The target was a secretion system C-terminal sorting domain-containing protein from Flavobacterium aurantiibacter.

Target sequence: MRFQAENLSTTEVFSNESVLVKKSENLLKVQSELHEITTVEIFDIQGRLIDKKRGLNAREVTFSLSNITQVLLVKVTSNTGATATKKMIW

Starting nanobody, numbered sequentially along the chain: QVQLQESGGGLVQAGGSLRLSCTASGRTSSIDLNGWFRQAPGKEREFVATVLRDEDYTDYADSVKGRFTISRDNAKNTVYLQMNSLKPEDTAVYYCAALIIDGGPDGDFYYYWGQGTQVTVSS

This is the structural model for those sequences.
Amino acid sequence: MRFQAENLSTTEVFSNESVLVKKSENLLKVQSELHEITTVEIFDIQGRLIDKKRGLNAREVTFSLSNITQVLLVKVTSNTGATATKKMIW
Amino acid sequence: QVQLQESGGGLVQAGGSLRLSCTASGRTSSIDLNGWFRQAPGKEREFVATVLRDEDYTDYADSVKGRFTISRDNAKNTVYLQMNSLKPEDTAVYYCAALIIDGGPDGDFYYYWGQGTQVTVSS
């Protein structure tokens, strides 16, 4: 943890390993290990925006989504401005 | 960085069958999922079917469930769409798609598209 936090060459990188996306019933939970989250955007596989939350300052963000099985693309933006995208089967 | 080529389209009578193929070249190991989309004249492009590269997961538009089957041959970098019980409303240009996540430093996602293949179903 401390070693990774001290690597200045990667401070702008919001890696996929530092962001976790989980389903719990009808809740999609986005968790960030390294940085505060400012924006989360959820897209379907066509690239259409399903839901969005912005103006955040949180390590965990939750969405309530309908129970339609599909692949989601979850784009997460940190307080550093860096982004990461995770795919998941909903 | 990925190129896709569809084949197998054509003219078929209602109730008939066709199999579409999509062969990928370039950085094919980076593909996260493949899909088929279609566009009829005067309509927006619509989703038809998808298959994930690393998981046993497929999904279909309601309009094609039970009639269409997507499959993947990773050794040939080829994705297939078996279309059975075809209807006139299936007439469209069919596009193969490949989705790549983390296509750059922004951690974004990108679709790559084929040129399309025409499927025409006569009544």
């Amino acid at each position: 943890m401390r070693f990774q936090a001290e690597n200045l060459s990667t401070t702008e990188v919001f890696s996929n390993e530092s962001v976790l996306v989980k389903k719990s019933e009808n809740l999609l939970k986005v968790q960030s290990e390294l940085h505060e989250i400012t924006t989360v955007e959820i897209f379907d596989i066509q690239g259409r925006l399903i839901d969005k939350k912005r103006g955040l300052n949180a390590r965990e963000v939750t969405f309530s989504l309908s129970n339609i099985t599909q692949v989601l693309l979850v784009k997460v933006t940190s307080n550093t401005g860096a982004t990461a995208t995770k795919k998941m089967i909903w | 960085q990925v190129q896709l080529q569809e084949s197998g389209g054509g003219l078929v009578q209602a109730g008939g069958s066709l199999r579409l193929s999509c062969t990928a070249s370039g950085r094919t190991s980076s593909i996260d999922l493949n899909g088929w989309f279609r566009q009829a004249p005067g309509k927006e492009r619509e989703f038809v079917a998808t298959v994930l590269r690393d998981e046993d997961y497929t999904d279909y538009a309601d309009s094609v469930k039970g009639r269409f089957t997507i499959s993947r041959d990773n050794a040939k970098n080829t994705v297939y769409l078996q279309m059975n019980s075809l209807k006139p409303e299936d007439t469209a240009v069919y596009y193969c798609a490949a989705l790549i996540i983390d296509g750059g430093p922004d951690g974004d996602f990108y679709y790559y598209w084929g040129q399309g293949t025409q499927v025409t179903v006569s009544s």

No binding experiment was performed, and every structure and outcome below was a computational prediction.

## Step 1: T50S, L99F and D108N

What T50S, L99F and D108N did, in essence, was sharply reduce predicted binding. Originally, the binder's T50 (CDR2) and L99 (CDR3) lay against target I45 and L73, respectively, while its D108 (CDR3) formed a salt bridge with target K75. The variant could not be placed reliably, so the lost charge and altered side-chain sizes remained only possible causes. The starting design was kept.

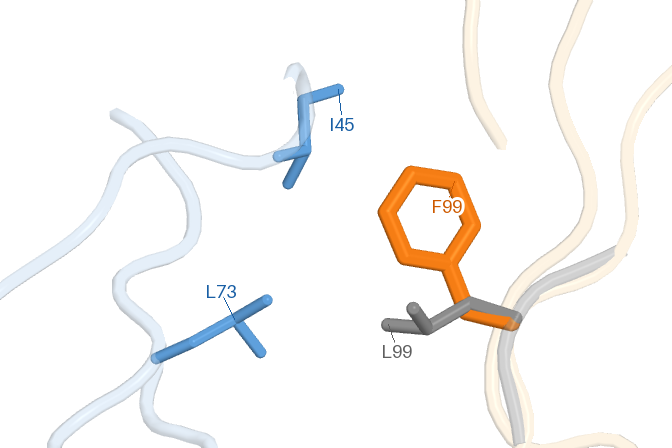
L99F near target I45 and L73, overlaid on the earlier design's pose, with the old side chain gray, the new one orange and target residues blue. Only one of the repeated predictions is pictured each time, with dashes for its possible hydrogen bonds; the text counts only contacts that most of the models share.

## Step 2: G107S and F109Y

The G107S/F109Y variant, modelled with the target, appeared to be a far weaker binder. In CDR3, the G107 backbone had hydrogen-bonded to target T85, and F109 had rested on target F43 and L73. Serine may have restricted the backbone, or tyrosine's hydroxyl may have suited the hydrophobic patch poorly, but no dependable pose emerged to settle the matter.

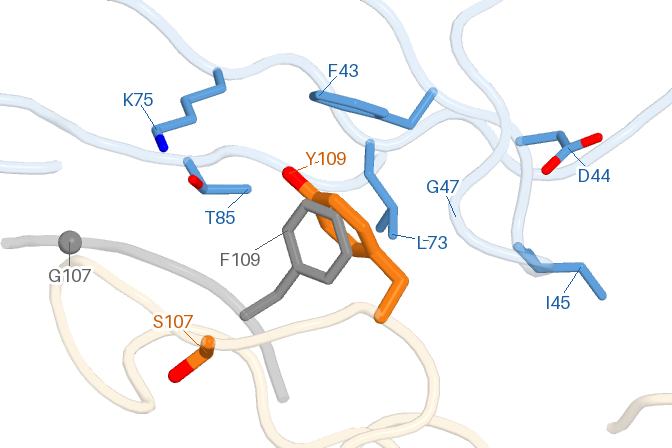
F109Y and G107S overlaid on the earlier design's pose, with target F43, L73 and T85.

## Step 3: L52M, L99S and Y111F

The L52M/L99S/Y111F variant was predicted to bind worse than the starting design. The binder's L52 (CDR2) had covered target V71 and I89, and its Y111 (CDR3) had hydrogen-bonded to the backbone of target I45. The mutations removed the tyrosine hydroxyl and the leucine facing target L73. Either loss could have mattered, although the binding geometry was again uncertain.

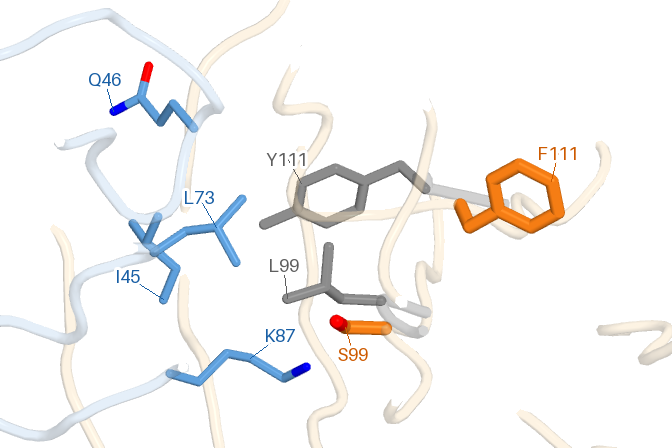
Y111F and L99S with target I45, Q46, L73 and K87.

## Step 4: D106Y and F109W

With D106Y and F109W swapped in, the binder ended up stronger in the prediction. Binder position 106 kept its backbone hydrogen bond to target T83, while W109 retained target F43 and L73 and also reached T85. The larger ring plausibly covered this patch more fully, though its effect was not isolated. This variant became the best design so far.

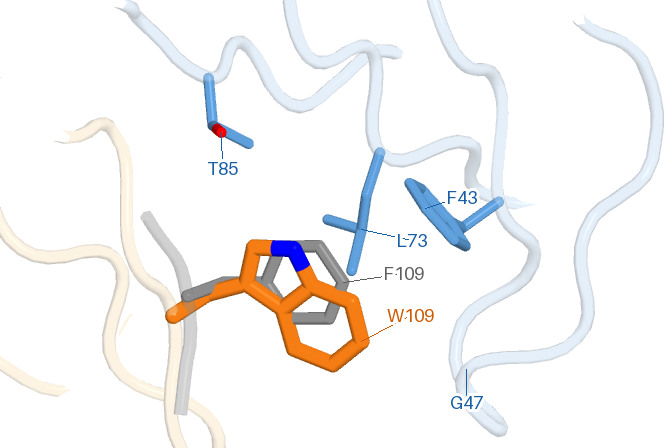
F109W with target F43, G47, L73 and T85.

## Step 5: D59I

The effect of D59I was to reduce predicted binding. In CDR2, D59 had only grazed target T69 and Q70, whereas isoleucine settled against target T69 and I89. However, the binder's Y57 lost target T69 and V71, and its framework F47 lost target I45. These losses apparently outweighed the contacts gained, and the mutation was set aside.

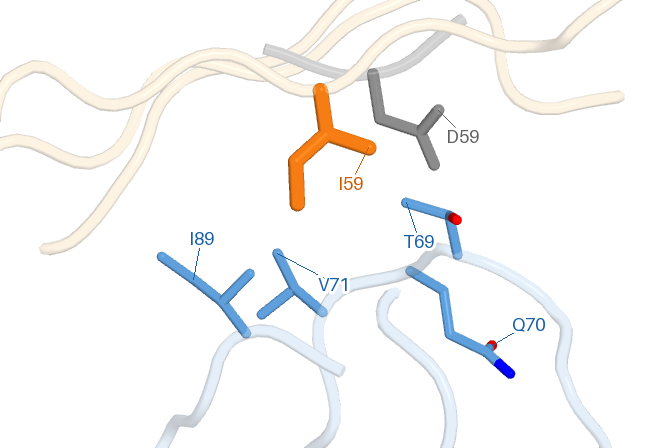
D59I with target T69, Q70, V71 and I89.

## Step 6: D59I, G103R and P105R

Modelled in complex, the D59I/G103R/P105R variant seemed a stronger binder than the best design so far. This time the binder's I59 met target Q70 and V71. In CDR3, R103 reached target N16, where glycine had made no lasting contact, despite approaching the positive charge of target K87. The binder's R105 kept the backbone hydrogen bond to target T83 and touched A82, while its Y106 traded a bond to T83 for contact with target G81 and A82. Since D59I alone had been unfavorable, the arginines probably contributed. All three mutations were carried forward.

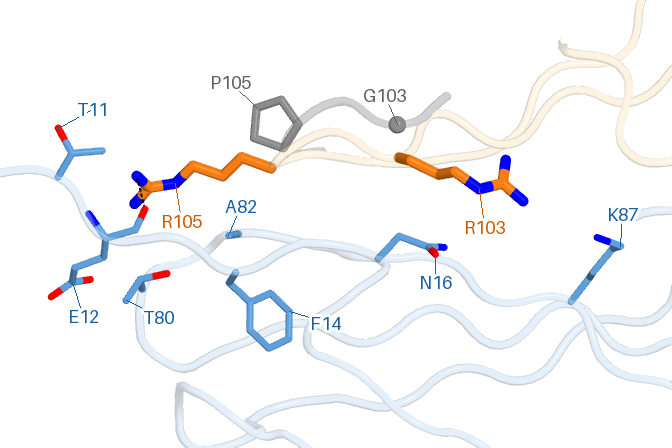
P105R and G103R with target N16, A82 and K87.

## Step 7: L33F and I59T

The L33F/I59T variant was expected to bind much worse than the best design so far. In CDR1, L33 had merely brushed target I45 and V71; phenylalanine pressed against both, as well as L73 and K87. The binder's T59 exchanged target Q70 and V71 for T69, its Y106 left target G81 and A82, and its G107 lost a backbone bond to target T83. The bulky ring may therefore have displaced CDR3, although I59T could also have been responsible.

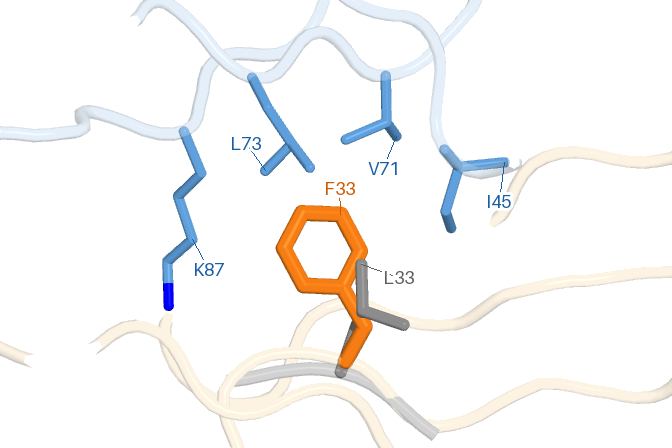
L33F with target I45, V71, L73 and K87.

## Step 8: R53V

Once R53V was introduced, the binder came out stronger in the model. Neither residue at this CDR2 position touched the target consistently, and the only new contact was closer packing of the binder's D108 against target K75. The contacts did little to explain the gain, which may have reflected loop shape or the removal of positive charge. R53V joined the best design so far.

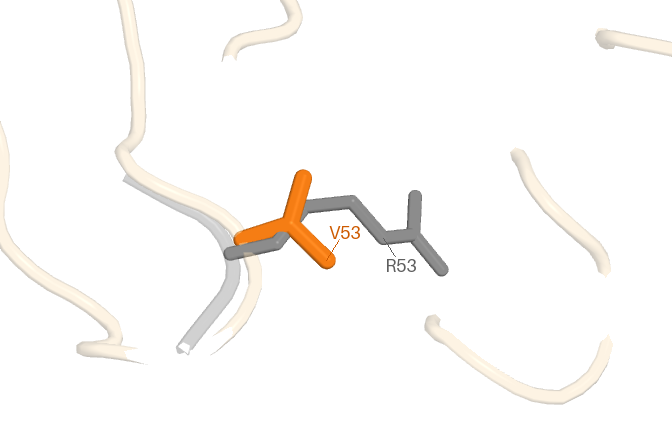
R53V, with no target residue near enough to be drawn.

## Step 9: D54N and I59W

What D54N and I59W did was lower predicted binding. The binder's D54 (CDR2) had lightly touched target K87, but asparagine made no stable contact, and the neighboring E55 lost its salt bridge to that lysine. The binder's W59 kept target V71 while exchanging Q70 for I45. Weaker attraction to the lysine or an oversized ring could each have accounted for the decline.

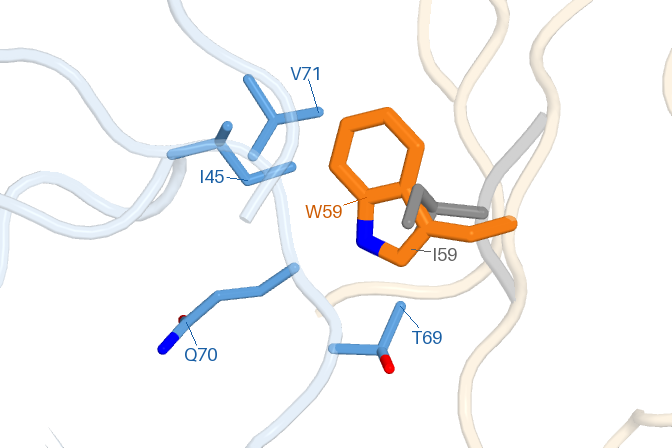
I59W with target I45, T69, Q70 and V71.

## Step 10: Y57F, I101L and Y106F

In the modelled complex, the Y57F/I101L/Y106F variant looked a far weaker binder. The binder's F57 still met target I89, and its L101 (CDR3) still met target T85 and K87, while its F106 kept target A82 but lost G81. Binder E55 also lost its salt bridge to target K87, and binder D108 its packing against target K75. These modest changes did not readily explain so large a drop.

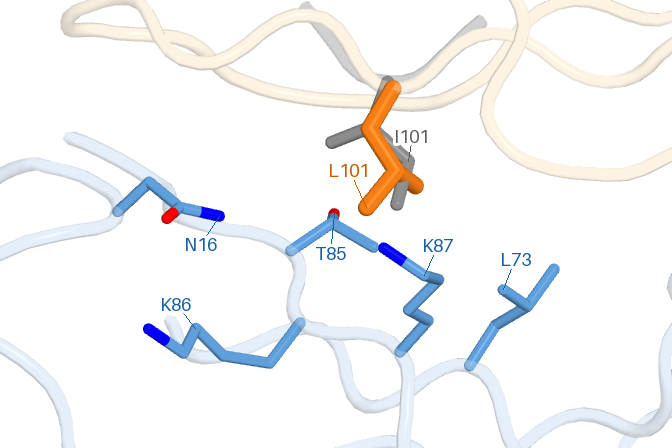
I101L with target N16, L73, T85, K86 and K87.

## Step 11: I59D

The I59D variant was predicted to bind about as well as the best design so far. The restored aspartate gave up isoleucine's packing against target Q70 and V71, but binder residues Y57, R105 and W109 picked up target Q70, V13 and G47, respectively. Isoleucine thus seemed dispensable here, as did the salt bridge from binder E55 to target K87, which disappeared again. The design retained I59.

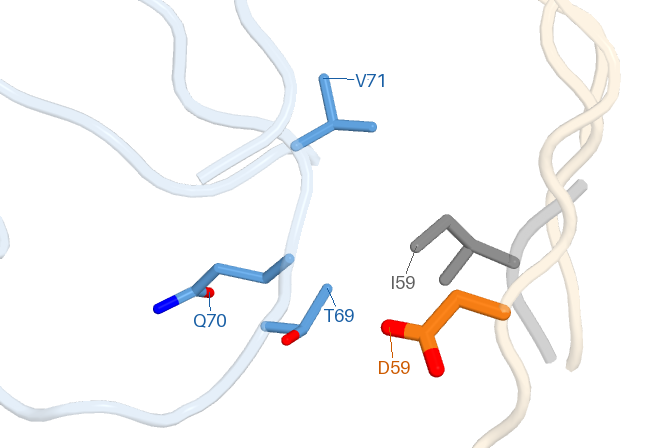
I59D with target T69, Q70 and V71.

## Step 12: I59D, R105P and Y106D

Swapping in I59D, R105P and Y106D left predicted binding much as it was in the best design so far. The binder's D59 made no persistent contact, and its P105 and D106 only skimmed the region around target T83, losing the backbone bond and ring packing there. This tolerance suggested that the earlier gains owed more to the binder's W109 and R103, though neither was tested alone. The reversions were not adopted.

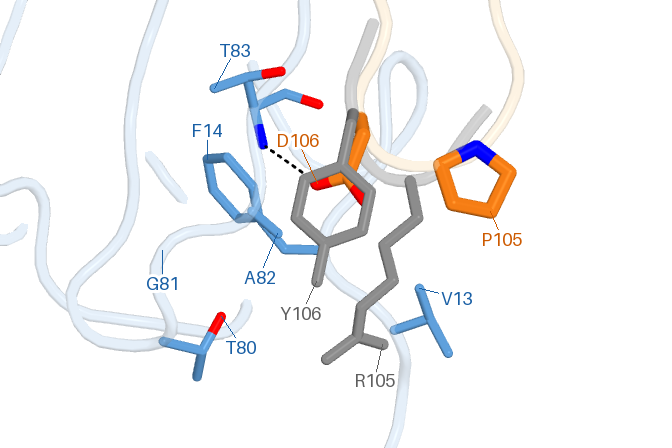
R105P and Y106D with target V13, G81, A82 and T83.

## Step 13: T50N, Y57E and R103K

The net effect of T50N, Y57E and R103K was weaker predicted binding. Binder position 50 stayed at the fringe of target I45, but glutamate largely gave up Y57's contact with target I89, and lysine did not hold R103's contact with target N16. The binder's F47 also separated from target I45 and Q46. A charged group probably suited the isoleucine surface poorly, and lysine lacked arginine's broad, flat tip.

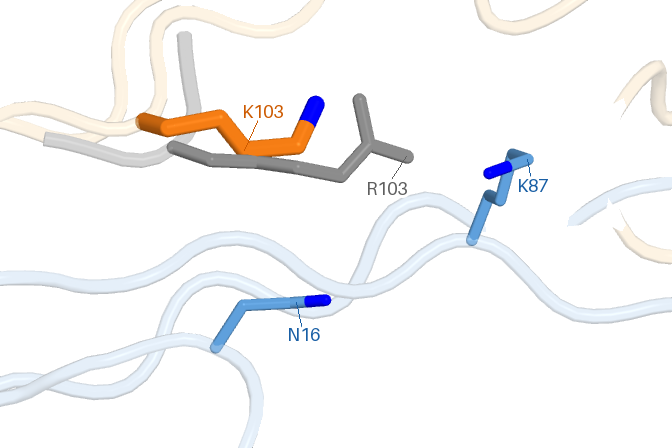
R103K with target N16 and K87.

## Step 14: R103K, Y106R and G107T

The R103K/Y106R/G107T variant, modelled on the target, seemed a much weaker binder. The binder's K103 scarcely reached target N16, and its R106 no longer lay against target G81 and A82. Its T107 gained target A84 and still hydrogen-bonded to T83 and T85, but lost glycine's backbone-to-backbone bond with T83. A branched side chain may have hindered the loop's close approach to this strand.

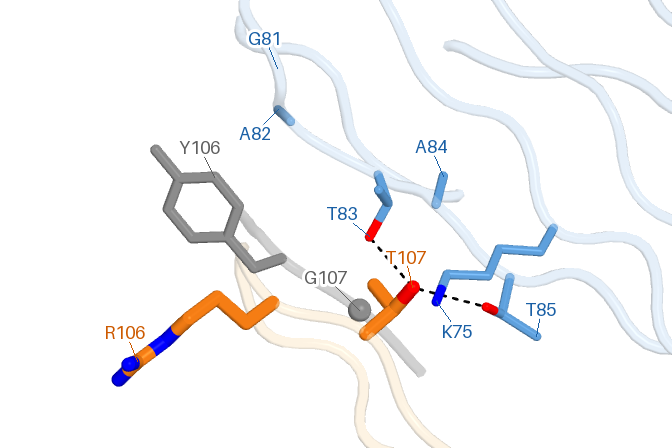
G107T and Y106R with target G81, A82, T83, A84 and T85.

## Step 15: R105W and G107Q

The R105W/G107Q variant was computed to bind far worse than the best design so far. The binder's W105 spread over target T80, G81 and A82, and its Q107 added packing against target T83 and A84. Yet glycine's backbone-to-backbone bond with T83 was again lost, and binder R103 left target N16. Every variant replacing G107 had fared badly, consistent with a need for glycine, although each carried other mutations.

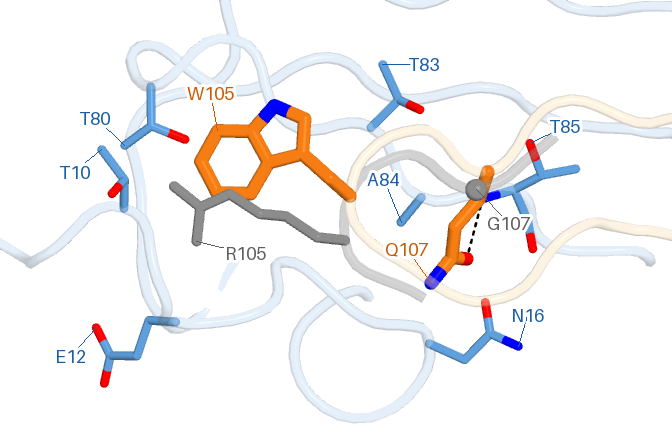
R105W and G107Q with target N16, T80, T83, A84 and T85.

## Step 16: L52V, I59L and I100V

With L52V, I59L and I100V in place, the binder emerged stronger in the prediction. The binder's V52 kept target I89 and exchanged V71 for K87, while its L59 spanned target T69, Q70 and V71. Position 100 in CDR3 remained without regular contact. Binder D54 replaced E55 in the salt bridge to target K87, and binder W109 gained target G47. CDR2 may have seated better as a whole, and the variant became the best design so far.

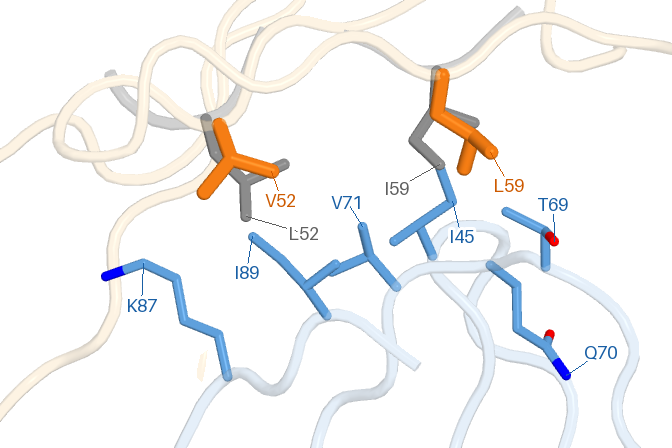
I59L and L52V with target T69, Q70, V71, K87 and I89.

## Step 17: D54N, L59F and D108W

What D54N, L59F and D108W did together was greatly reduce predicted binding. The binder's salt bridges from D54 to target K87 and from D108 to target K75 both vanished, although tryptophan still leaned against K75. The binder's F59 also lost target V71. The result suggested that bulk could not substitute for charge pairing at these lysines.

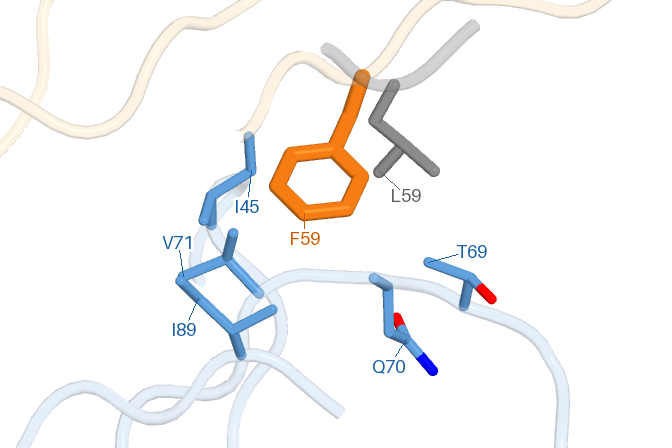
L59F with target I45, T69, Q70, V71 and I89.

## Step 18: Y57F, D108G and Y111H

As modelled, the Y57F/D108G/Y111H variant appeared weaker than the best design so far. The binder's F57 kept target I89 and added V71, and its H111 preserved the hydrogen bond to the backbone of target I45. Glycine at 108, however, abandoned target K75 altogether. The missing salt bridge was a plausible cause, since every variant lacking D108 had declined, though none isolated that change.

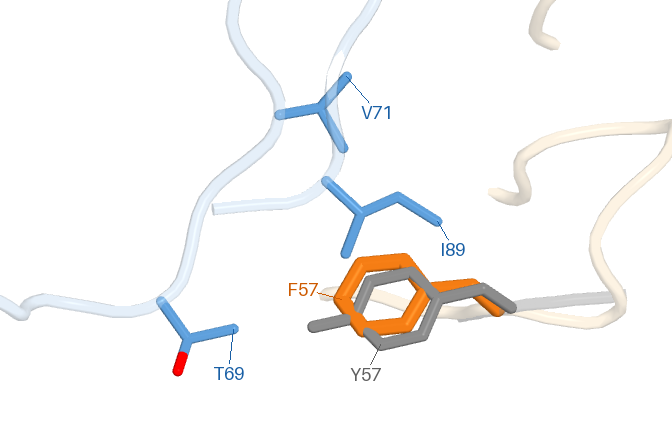
Y57F with target T69, V71 and I89.

## What the predictions favored

The best design overall came from step 16 and carried L52V, R53V, D59L, I100V, G103R, P105R, D106Y and F109W. Its modelled interface was confident, and its predicted binding far exceeded that of the starting nanobody.

Final sequence: QVQLQESGGGLVQAGGSLRLSCTASGRTSSIDLNGWFRQAPGKEREFVATVVVDEDYTLYADSVKGRFTISRDNAKNTVYLQMNSLKPEDTAVYYCAALVIDRGRYGDWYYYWGQGTQVTVSS

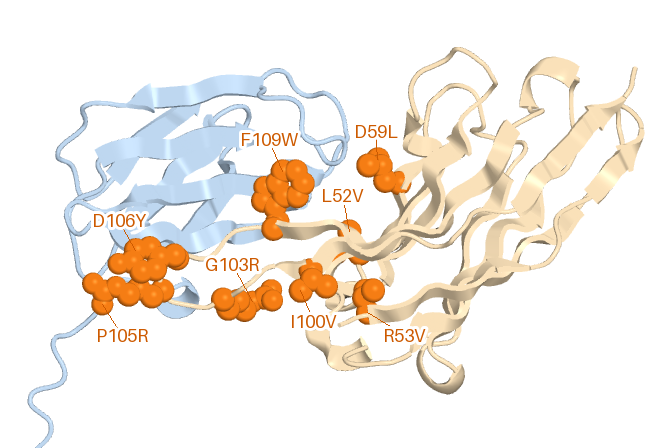
The final complex, with the target pale blue, the binder pale orange and side chains that differ from the start as orange spheres.

The predictions favored hydrophobic cover for the target's strands: binder W109 over target F43 and L73, L99 beside it on L73, and I101 against target T85 and K87. Around target V71 and I89, they favored aliphatic residues at binder positions 52 and 59, with tyrosine at 57, although the preference at 59 depended on context. The target's I45–Q46 loop was held by binder L33, F37 and F47, with a hydrogen-bond donor at 111.

Polar recognition rested on binder D108 pairing with target K75, binder D32 and D54 with target K87, and binder R103 reaching target N16. Binder G107 supplied backbone hydrogen bonds to target T83 and T85, whereas positions 105 and 106 tolerated their original residues. Mostly on the evidence of combined mutations, the predictions argued against replacing the binder's G107 or L99, neutralizing D54 or D108, substituting lysine for R103, or placing aromatic rings at 33 or 59. Added contacts tended not to help when they displaced existing ones.